The target is a YwpF-like protein from Bacillales: MKTFKLISLQVVEEDGLKEIALDDGLIINKEDEYSNWLIEAYTDKSYTRYFSDALDQQKELVVQAVITKKENDPAAFVTRVSSIKELENHISVLLEGSLKRTKSDYAELLLDSLLQSGMEGDVLLNEFKTKMKSKPGLAAVKK

The starting antibody Fv, numbered sequentially along each chain: VH: QVQLQESGPGLVKPSETLSLTCTVSGFSVGSAYWHWVRQAPGKGLEWLGVILLTGIPSYNTPFTSRLTISVDTSKNQFSLKLSSVTAADTAVYYCARADFDVIDHWGQGTLVTVSS VL: EIVLTQSPDFQSVTPKEKVTITCRASQSVGRQLHWYQQKPDQSPKLLIKHATELHSGIPSRFSGSGSGTDFTLTINSLEAEDAATYYCQQNRGSSDTFGQGTKLEIK

The predicted pose of the binder on its target:
Amino acid sequence: MKTFKLISLQVVEEDGLKEIALDDGLIINKEDEYSNWLIEAYTDKSYTRYFSDALDQQKELVVQAVITKKENDPAAFVTRVSSIKELENHISVLLEGSLKRTKSDYAELLLDSLLQSGMEGDVLLNEFKTKMKSKPGLAAVKK
Amino acid sequence: QVQLQESGPGLVKPSETLSLTCTVSGFSVGSAYWHWVRQAPGKGLEWLGVILLTGIPSYNTPFTSRLTISVDTSKNQFSLKLSSVTAADTAVYYCARADFDVIDHWGQGTLVTVSS
Amino acid sequence: EIVLTQSPDFQSVTPKEKVTITCRASQSVGRQLHWYQQKPDQSPKLLIKHATELHSGIPSRFSGSGSGTDFTLTINSLEAEDAATYYCQQNRGSSDTFGQGTKLEIK
């Protein structure tokens, strides 16, 4: 069982990425025979309805997480909400799931996105360099 | 196999602090949710509080001013302190583990009597 | 605080009969309701998690149903060893709470 700091969390939705503003968080690789991962997101109480609806519907959430350091590439997980604990001004959301493997690395996905938007030449190169540093989430995380 | 063992004084004087320790074996204390629950003689279960994976405690409302739950990862233990006790705090005290969100392991319980 | 009210408080039952215990929450807990069995002088034991999910090692005669505010624990063919006190518990609110308990005795 390995525990890591959860730096950021985003939910992949039809219209793009939903940022979950974390006040704290942890991610645990259970290292069990089913390769289960556990994510605790400690967030503002305003997220209660969003995660409660997902829990009640037994909805599958594909999430992207930056783990340990902000410079790391996002990793994707296929998850479900397993519980929500309401606190005074916060909630603790527990997600259970598995690592989602992608065939392409972040740089390749970013470049493809920029080319599809019609960028070329020096504009493409400059935008690619800028976004490789900021590493924005990509809606193209394949389902 | 996960095992939980409560320890501490069985008798505490009124106005003093009740202090209990739960020793965890077969599992890392830093990787689960840890609860304290008590049961007064002949009565039902009363939840006291939990400490989350992030180390953030959540206490039952009547106890927020008197209760401290803490974790010692070096000893693989977690503890309870309940200050300013009265006879109403006489109960069997259970420590418990929740692997995800559900308590699935309980200690054997220890009776604490508050009496002069 | 979310109050859980169990019914009945006490029931004397005949072996092999079907037993139904209810738990009603003062506000919605979704599926975050769990059932425990406590035999005399023993620690509680998890039976049902998340309203309907049978815990590992628990006999299939136990089942749970419900969501939101109304929940039921069912024992489909009571065994003598099932004489115990049963508690529902919710962990959705800011404080966890237990129902007051339902004591089952064998006739």

All structures and binding changes here are a computational model's predictions, not experimental observations.

Step 1. VH Thr54, in CDR-H2, touches target Gly25 and Glu40, and its backbone hydrogen-bonds to the latter. Is the VH Thr54→Ile variant a stronger binder?

Result: Yes, it is predicted to be stronger and becomes the best design so far. Isoleucine keeps those interactions and adds target Asp24, Leu26 and Tyr42, probably because its larger nonpolar surface covers the patch better.

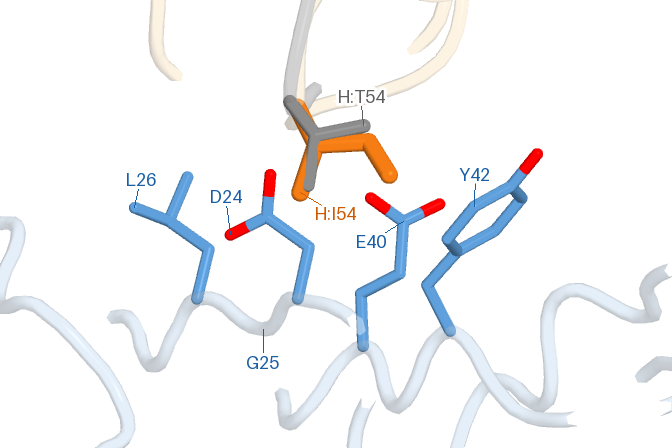
VH Thr54→Ile, with the old side chain gray, the new one orange, and target Asp24, Gly25, Leu26, Glu40 and Tyr42 blue. Dashes in these pictures mark polar contacts in a single prediction; the text counts only contacts that most of the models share.

Step 2. VH Ser31, in CDR-H1, rests against target Met1. Assume VH Ser31→Phe is introduced. Is binding predicted to drop?

Result: No, it is predicted to stay level, and serine remains. The ring keeps that contact and reaches target Ile28, but contacts lost by CDR-H3 and CDR-L3 may offset the gain.

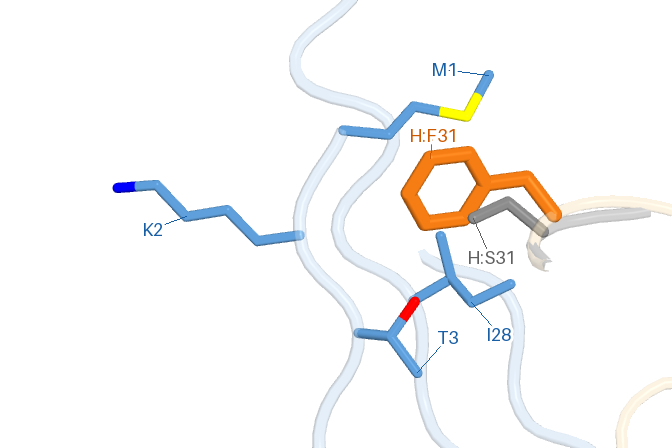
VH Ser31→Phe beside target Met1, Lys2, Thr3 and Ile28.

Step 3. VH Ile54 covers target Asp24, Gly25, Leu26, Glu40 and Tyr42. Does the VH Ile54→Leu variant hold the target more tightly?

Result: Seemingly not; its predicted grip loosens, so isoleucine stays. Leucine loses target Tyr42 and the backbone hydrogen bond to Glu40. Branching close to the backbone, shared by threonine and isoleucine, may fit here better.

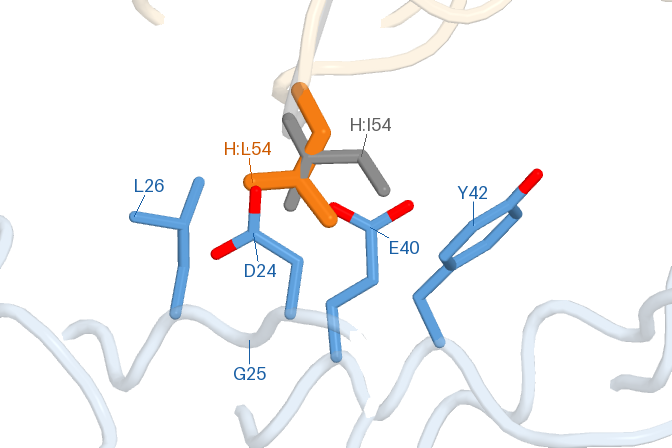
VH Ile54→Leu with target Asp24, Gly25, Leu26, Glu40 and Tyr42.

Step 4. VL Arg92, in CDR-L3, meets a target helix, hydrogen-bonding to Ser52, touching Leu55 and forming a salt bridge with Asp56. Does the VL Arg92→His variant bind more tightly or more loosely than the best design so far?

Result: Far more loosely, the model predicts, and arginine is kept. Histidine only grazes target Leu55, Asp56 and Ile84. Shorter and mostly neutral, it probably cannot replace arginine's polar links.

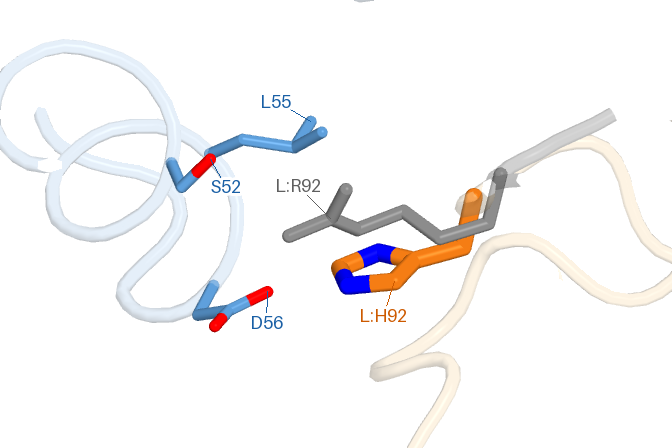
VL Arg92→His near target Ser52, Leu55 and Asp56.

Step 5. VH Tyr33, in CDR-H1, hydrogen-bonds to target Glu40 and Ser92 and lies against Glu40 and Leu94. What does VH Tyr33→Phe do to the strength of the complex?

Result: Nothing notable is predicted, so tyrosine stays. Phenylalanine loses the hydrogen bonds but still touches target Glu40 and Leu94, suggesting that the hydroxyl adds little net benefit.

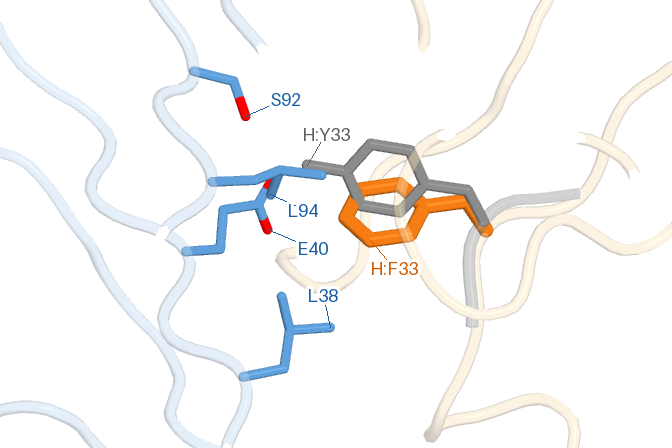
VH Tyr33→Phe among target Leu38, Glu40, Ser92 and Leu94.

Step 6. VH Asp101, in CDR-H3, sits against Ser82 and Ser83 on a target strand. How would VH Asp101→Thr change the interaction?

Result: It is expected to weaken it and is set aside. Threonine only brushes target Ser82, Ser83 and Leu94, and other VH contacts with target Asn36 and Leu38 disappear. Aspartate has no salt bridge here, so its advantage may lie in shape or polarity.

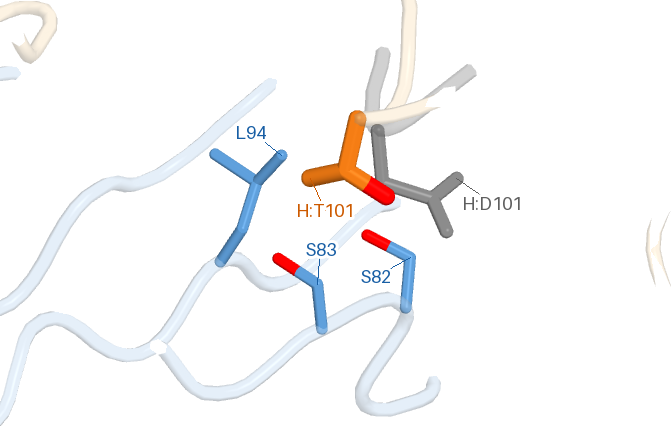
VH Asp101→Thr beside target Ser82, Ser83 and Leu94.

Step 7. VH Leu53, in CDR-H2, contacts target Ile28, Leu38 and Glu40, with a backbone hydrogen bond to that glutamate. Is the VH Leu53→Tyr variant a stronger binder?

Result: No, it is predicted to bind about as well, and leucine is retained. Tyrosine preserves those interactions and adds target Leu26 and Leu94. The contacts do not explain why wider coverage brings no gain.

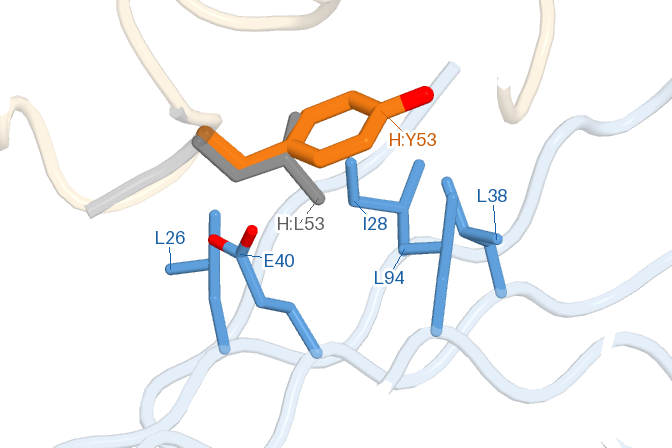
VH Leu53→Tyr with target Leu26, Ile28, Leu38, Glu40 and Leu94.

Step 8. VL Arg92 still engages target Ser52, Leu55 and Asp56. Assume VL Arg92→Leu is introduced. Is binding predicted to drop?

Result: Yes, it is predicted to drop, so arginine stays. Leucine leaves the helix for target Ile84 and Glu86, making a backbone-to-backbone hydrogen bond with the latter. Nearby VL residues also gain hydrogen bonds, which may explain why losing arginine's polar links costs less than it does with histidine.

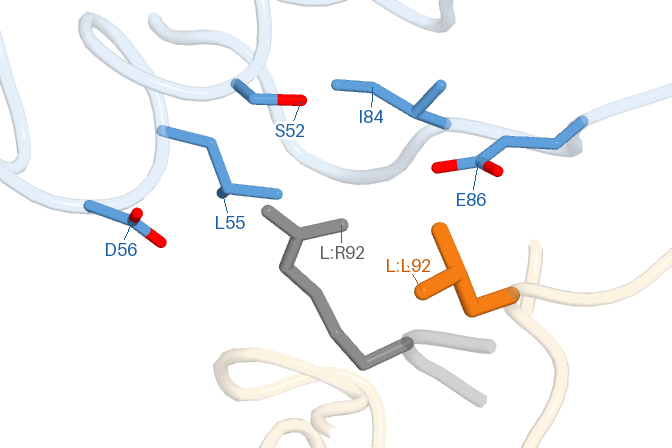
VL Arg92→Leu with target Ser52, Leu55, Asp56, Ile84 and Glu86.

Step 9. VH Trp34, in CDR-H1, makes no lasting contact with the target. Does the VH Trp34→Ser variant hold on more tightly?

Result: Seemingly yes; predicted binding improves, making this the best design so far. Serine has no stable target contact either, but VL Gln32 gains target Ser83 and a hydrogen bond to the Ile84 backbone, while VL Arg92 trades target Leu55 for Ile84. VH Phe27 loses target Met1, and VH Asp101 loses target Ser82. The effect appears indirect, perhaps through the loops settling differently without the bulky ring.

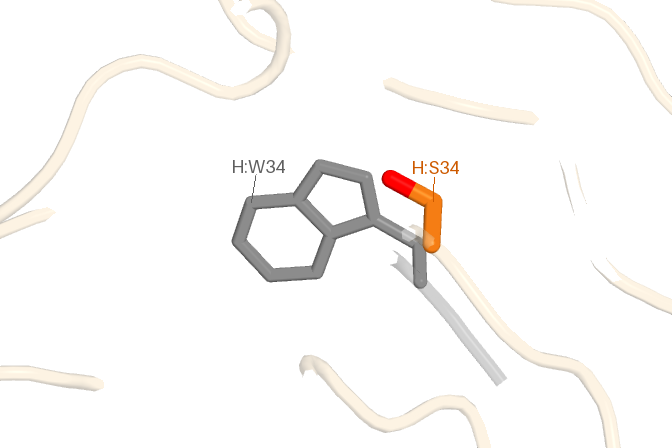
VH Trp34→Ser, with no target residue close enough to draw.

Step 10. VL Ser94, in CDR-L3, now touches target Leu87 and shares a backbone-to-backbone hydrogen bond with Glu86. Does the VL Ser94→His variant bind more tightly or more loosely than the best design so far?

Result: Neither; its computed binding is similar, and serine remains. Histidine leans on target Glu86 but loses both earlier interactions. VL Arg92 exchanges its hydrogen bond to target Ser52 for a salt bridge with Asp56, so gains and losses may balance.

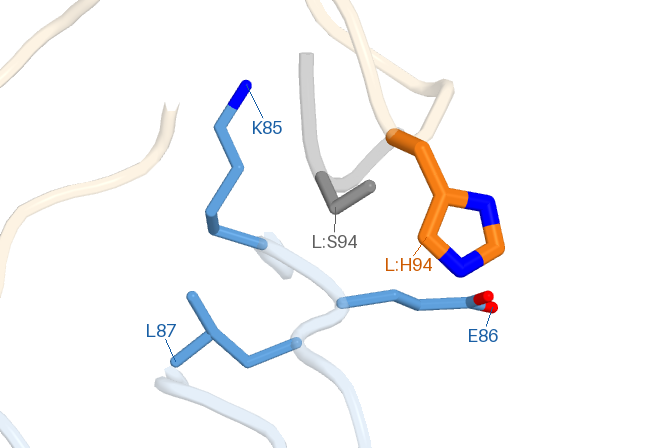
VL Ser94→His beside target Lys85, Glu86 and Leu87.

Step 11. VH Ile54 now lies against target Asp24, Gly25, Glu40 and Tyr42. What does VH Ile54→Arg do to the strength of the complex?

Result: It greatly weakens the modelled complex, so isoleucine is kept. Arginine forms a salt bridge with target Asp24 and touches Leu26, but loses Gly25, Tyr42 and Glu40, including the backbone hydrogen bond. It also approaches the positive target Lys5. Poorer fit and repulsion probably outweigh the new charge pair.

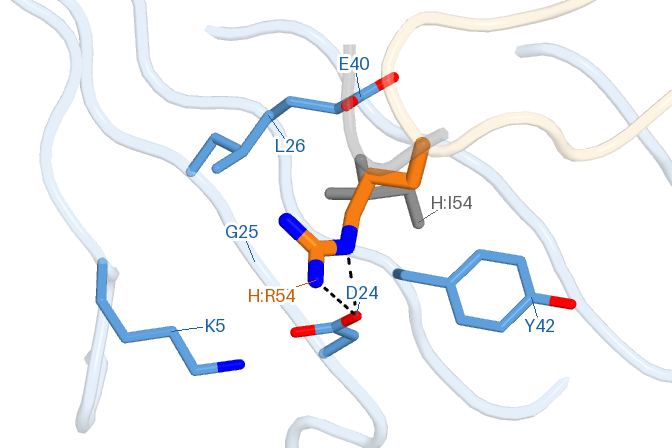
VH Ile54→Arg among target Lys5, Asp24, Leu26, Glu40 and Tyr42.

Step 12. VH Ile56, in CDR-H2, touches target Tyr42. How would VH Ile56→Leu change the interaction?

Result: It is predicted to strengthen it, and the substitution is carried forward. Leucine touches the same tyrosine, while VH Tyr33 loses its hydrogen bond to target Ser92. These contacts do not account for the gain, though leucine may sit more comfortably against the ring.

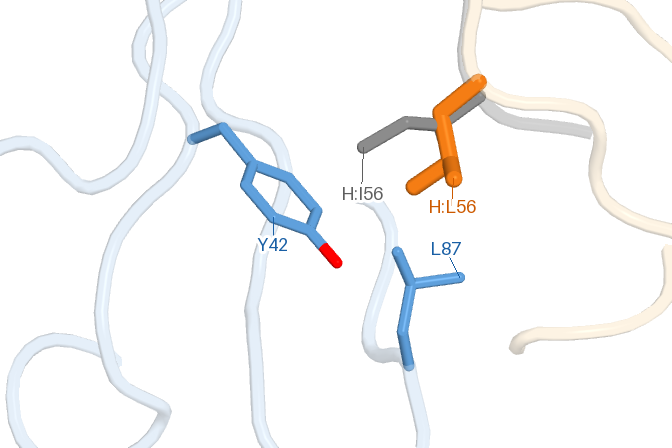
VH Ile56→Leu near target Tyr42 and Leu87.

Step 13. VH Asp99, in CDR-H3, forms a salt bridge with Lys30 in a target loop. Is the VH Asp99→Lys variant a stronger binder?

Result: No, it is predicted to be much weaker, and aspartate stays. Lysine makes only glancing contact with target Met1, Lys30 and Leu38. The likely cause is that two positive charges replace an attractive pair.

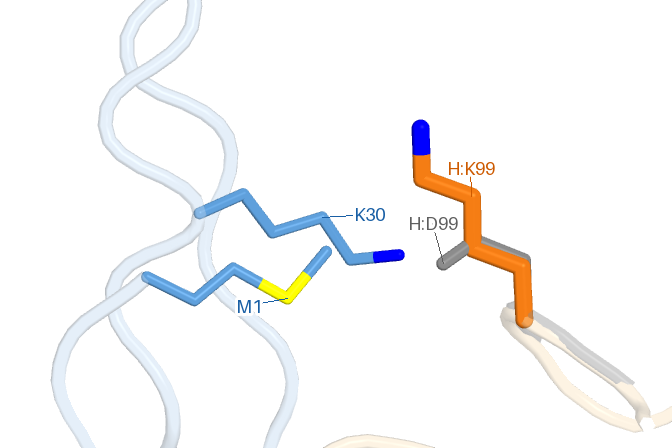
VH Asp99→Lys with target Met1 and Lys30.

Step 14. VL Asp96, in CDR-L3, forms a salt bridge with Lys85 on a target strand. Assume VL Asp96→Lys is introduced. Is binding predicted to drop?

Result: Yes, it is predicted to drop sharply, so aspartate is retained. Lysine finds no lasting partner, and other VL contacts with target Ile84 and Leu87 vanish. Reversing the charge probably turns attraction into repulsion and unsettles the neighbouring residues.

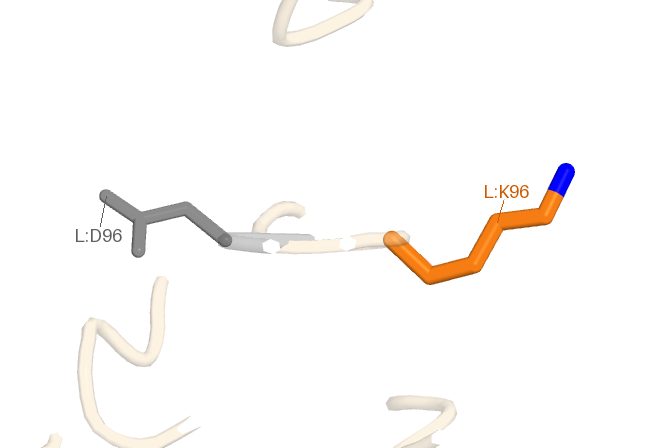
VL Asp96→Lys, with the old binder overlaid on the new pose and no target residue close enough to draw.

The best design overall combines VH Trp34→Ser, Thr54→Ile and Ile56→Leu. It is predicted to bind far better than the start, with a confidently modelled interface.

Its sequence: VH: QVQLQESGPGLVKPSETLSLTCTVSGFSVGSAYSHWVRQAPGKGLEWLGVILLIGLPSYNTPFTSRLTISVDTSKNQFSLKLSSVTAADTAVYYCARADFDVIDHWGQGTLVTVSS VL: EIVLTQSPDFQSVTPKEKVTITCRASQSVGRQLHWYQQKPDQSPKLLIKHATELHSGIPSRFSGSGSGTDFTLTINSLEAEDAATYYCQQNRGSSDTFGQGTKLEIK

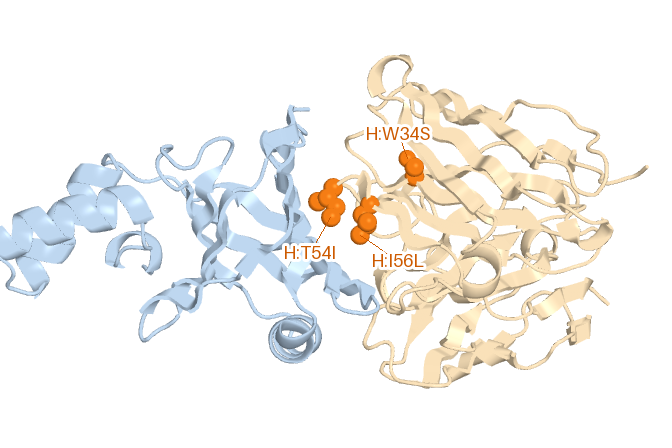
The whole final complex, with the target pale blue, the binder pale orange and side chains that differ from the start as orange spheres.

Against this target, the predictions favor closely fitting nonpolar side chains in CDR-H2, over the target strands bearing Gly25, Glu40 and Tyr42. Shape matters, since isoleucine beats leucine at VH 54 and the reverse holds at VH 56. Leucine or tyrosine serves at VH 53, and tyrosine or phenylalanine at VH 33. Serine is preferred to tryptophan at VH 34, apparently for indirect reasons.

The predictions also favor acidic partners for the target's lysines: VH Asp99 for Lys30 and VL Asp96 for Lys85. Aspartate suits VH 101 beside target Ser83, and a long, positive arginine suits VL 92, where it reaches target Ser52 and an acidic residue, Asp56 or Glu86. The substitutions to avoid are charge reversal at VH 99 or VL 96, arginine or leucine at VH 54, threonine at VH 101, and histidine or leucine at VL 92. Larger rings at VH 31, VH 53 or VL 94 bring no predicted gain.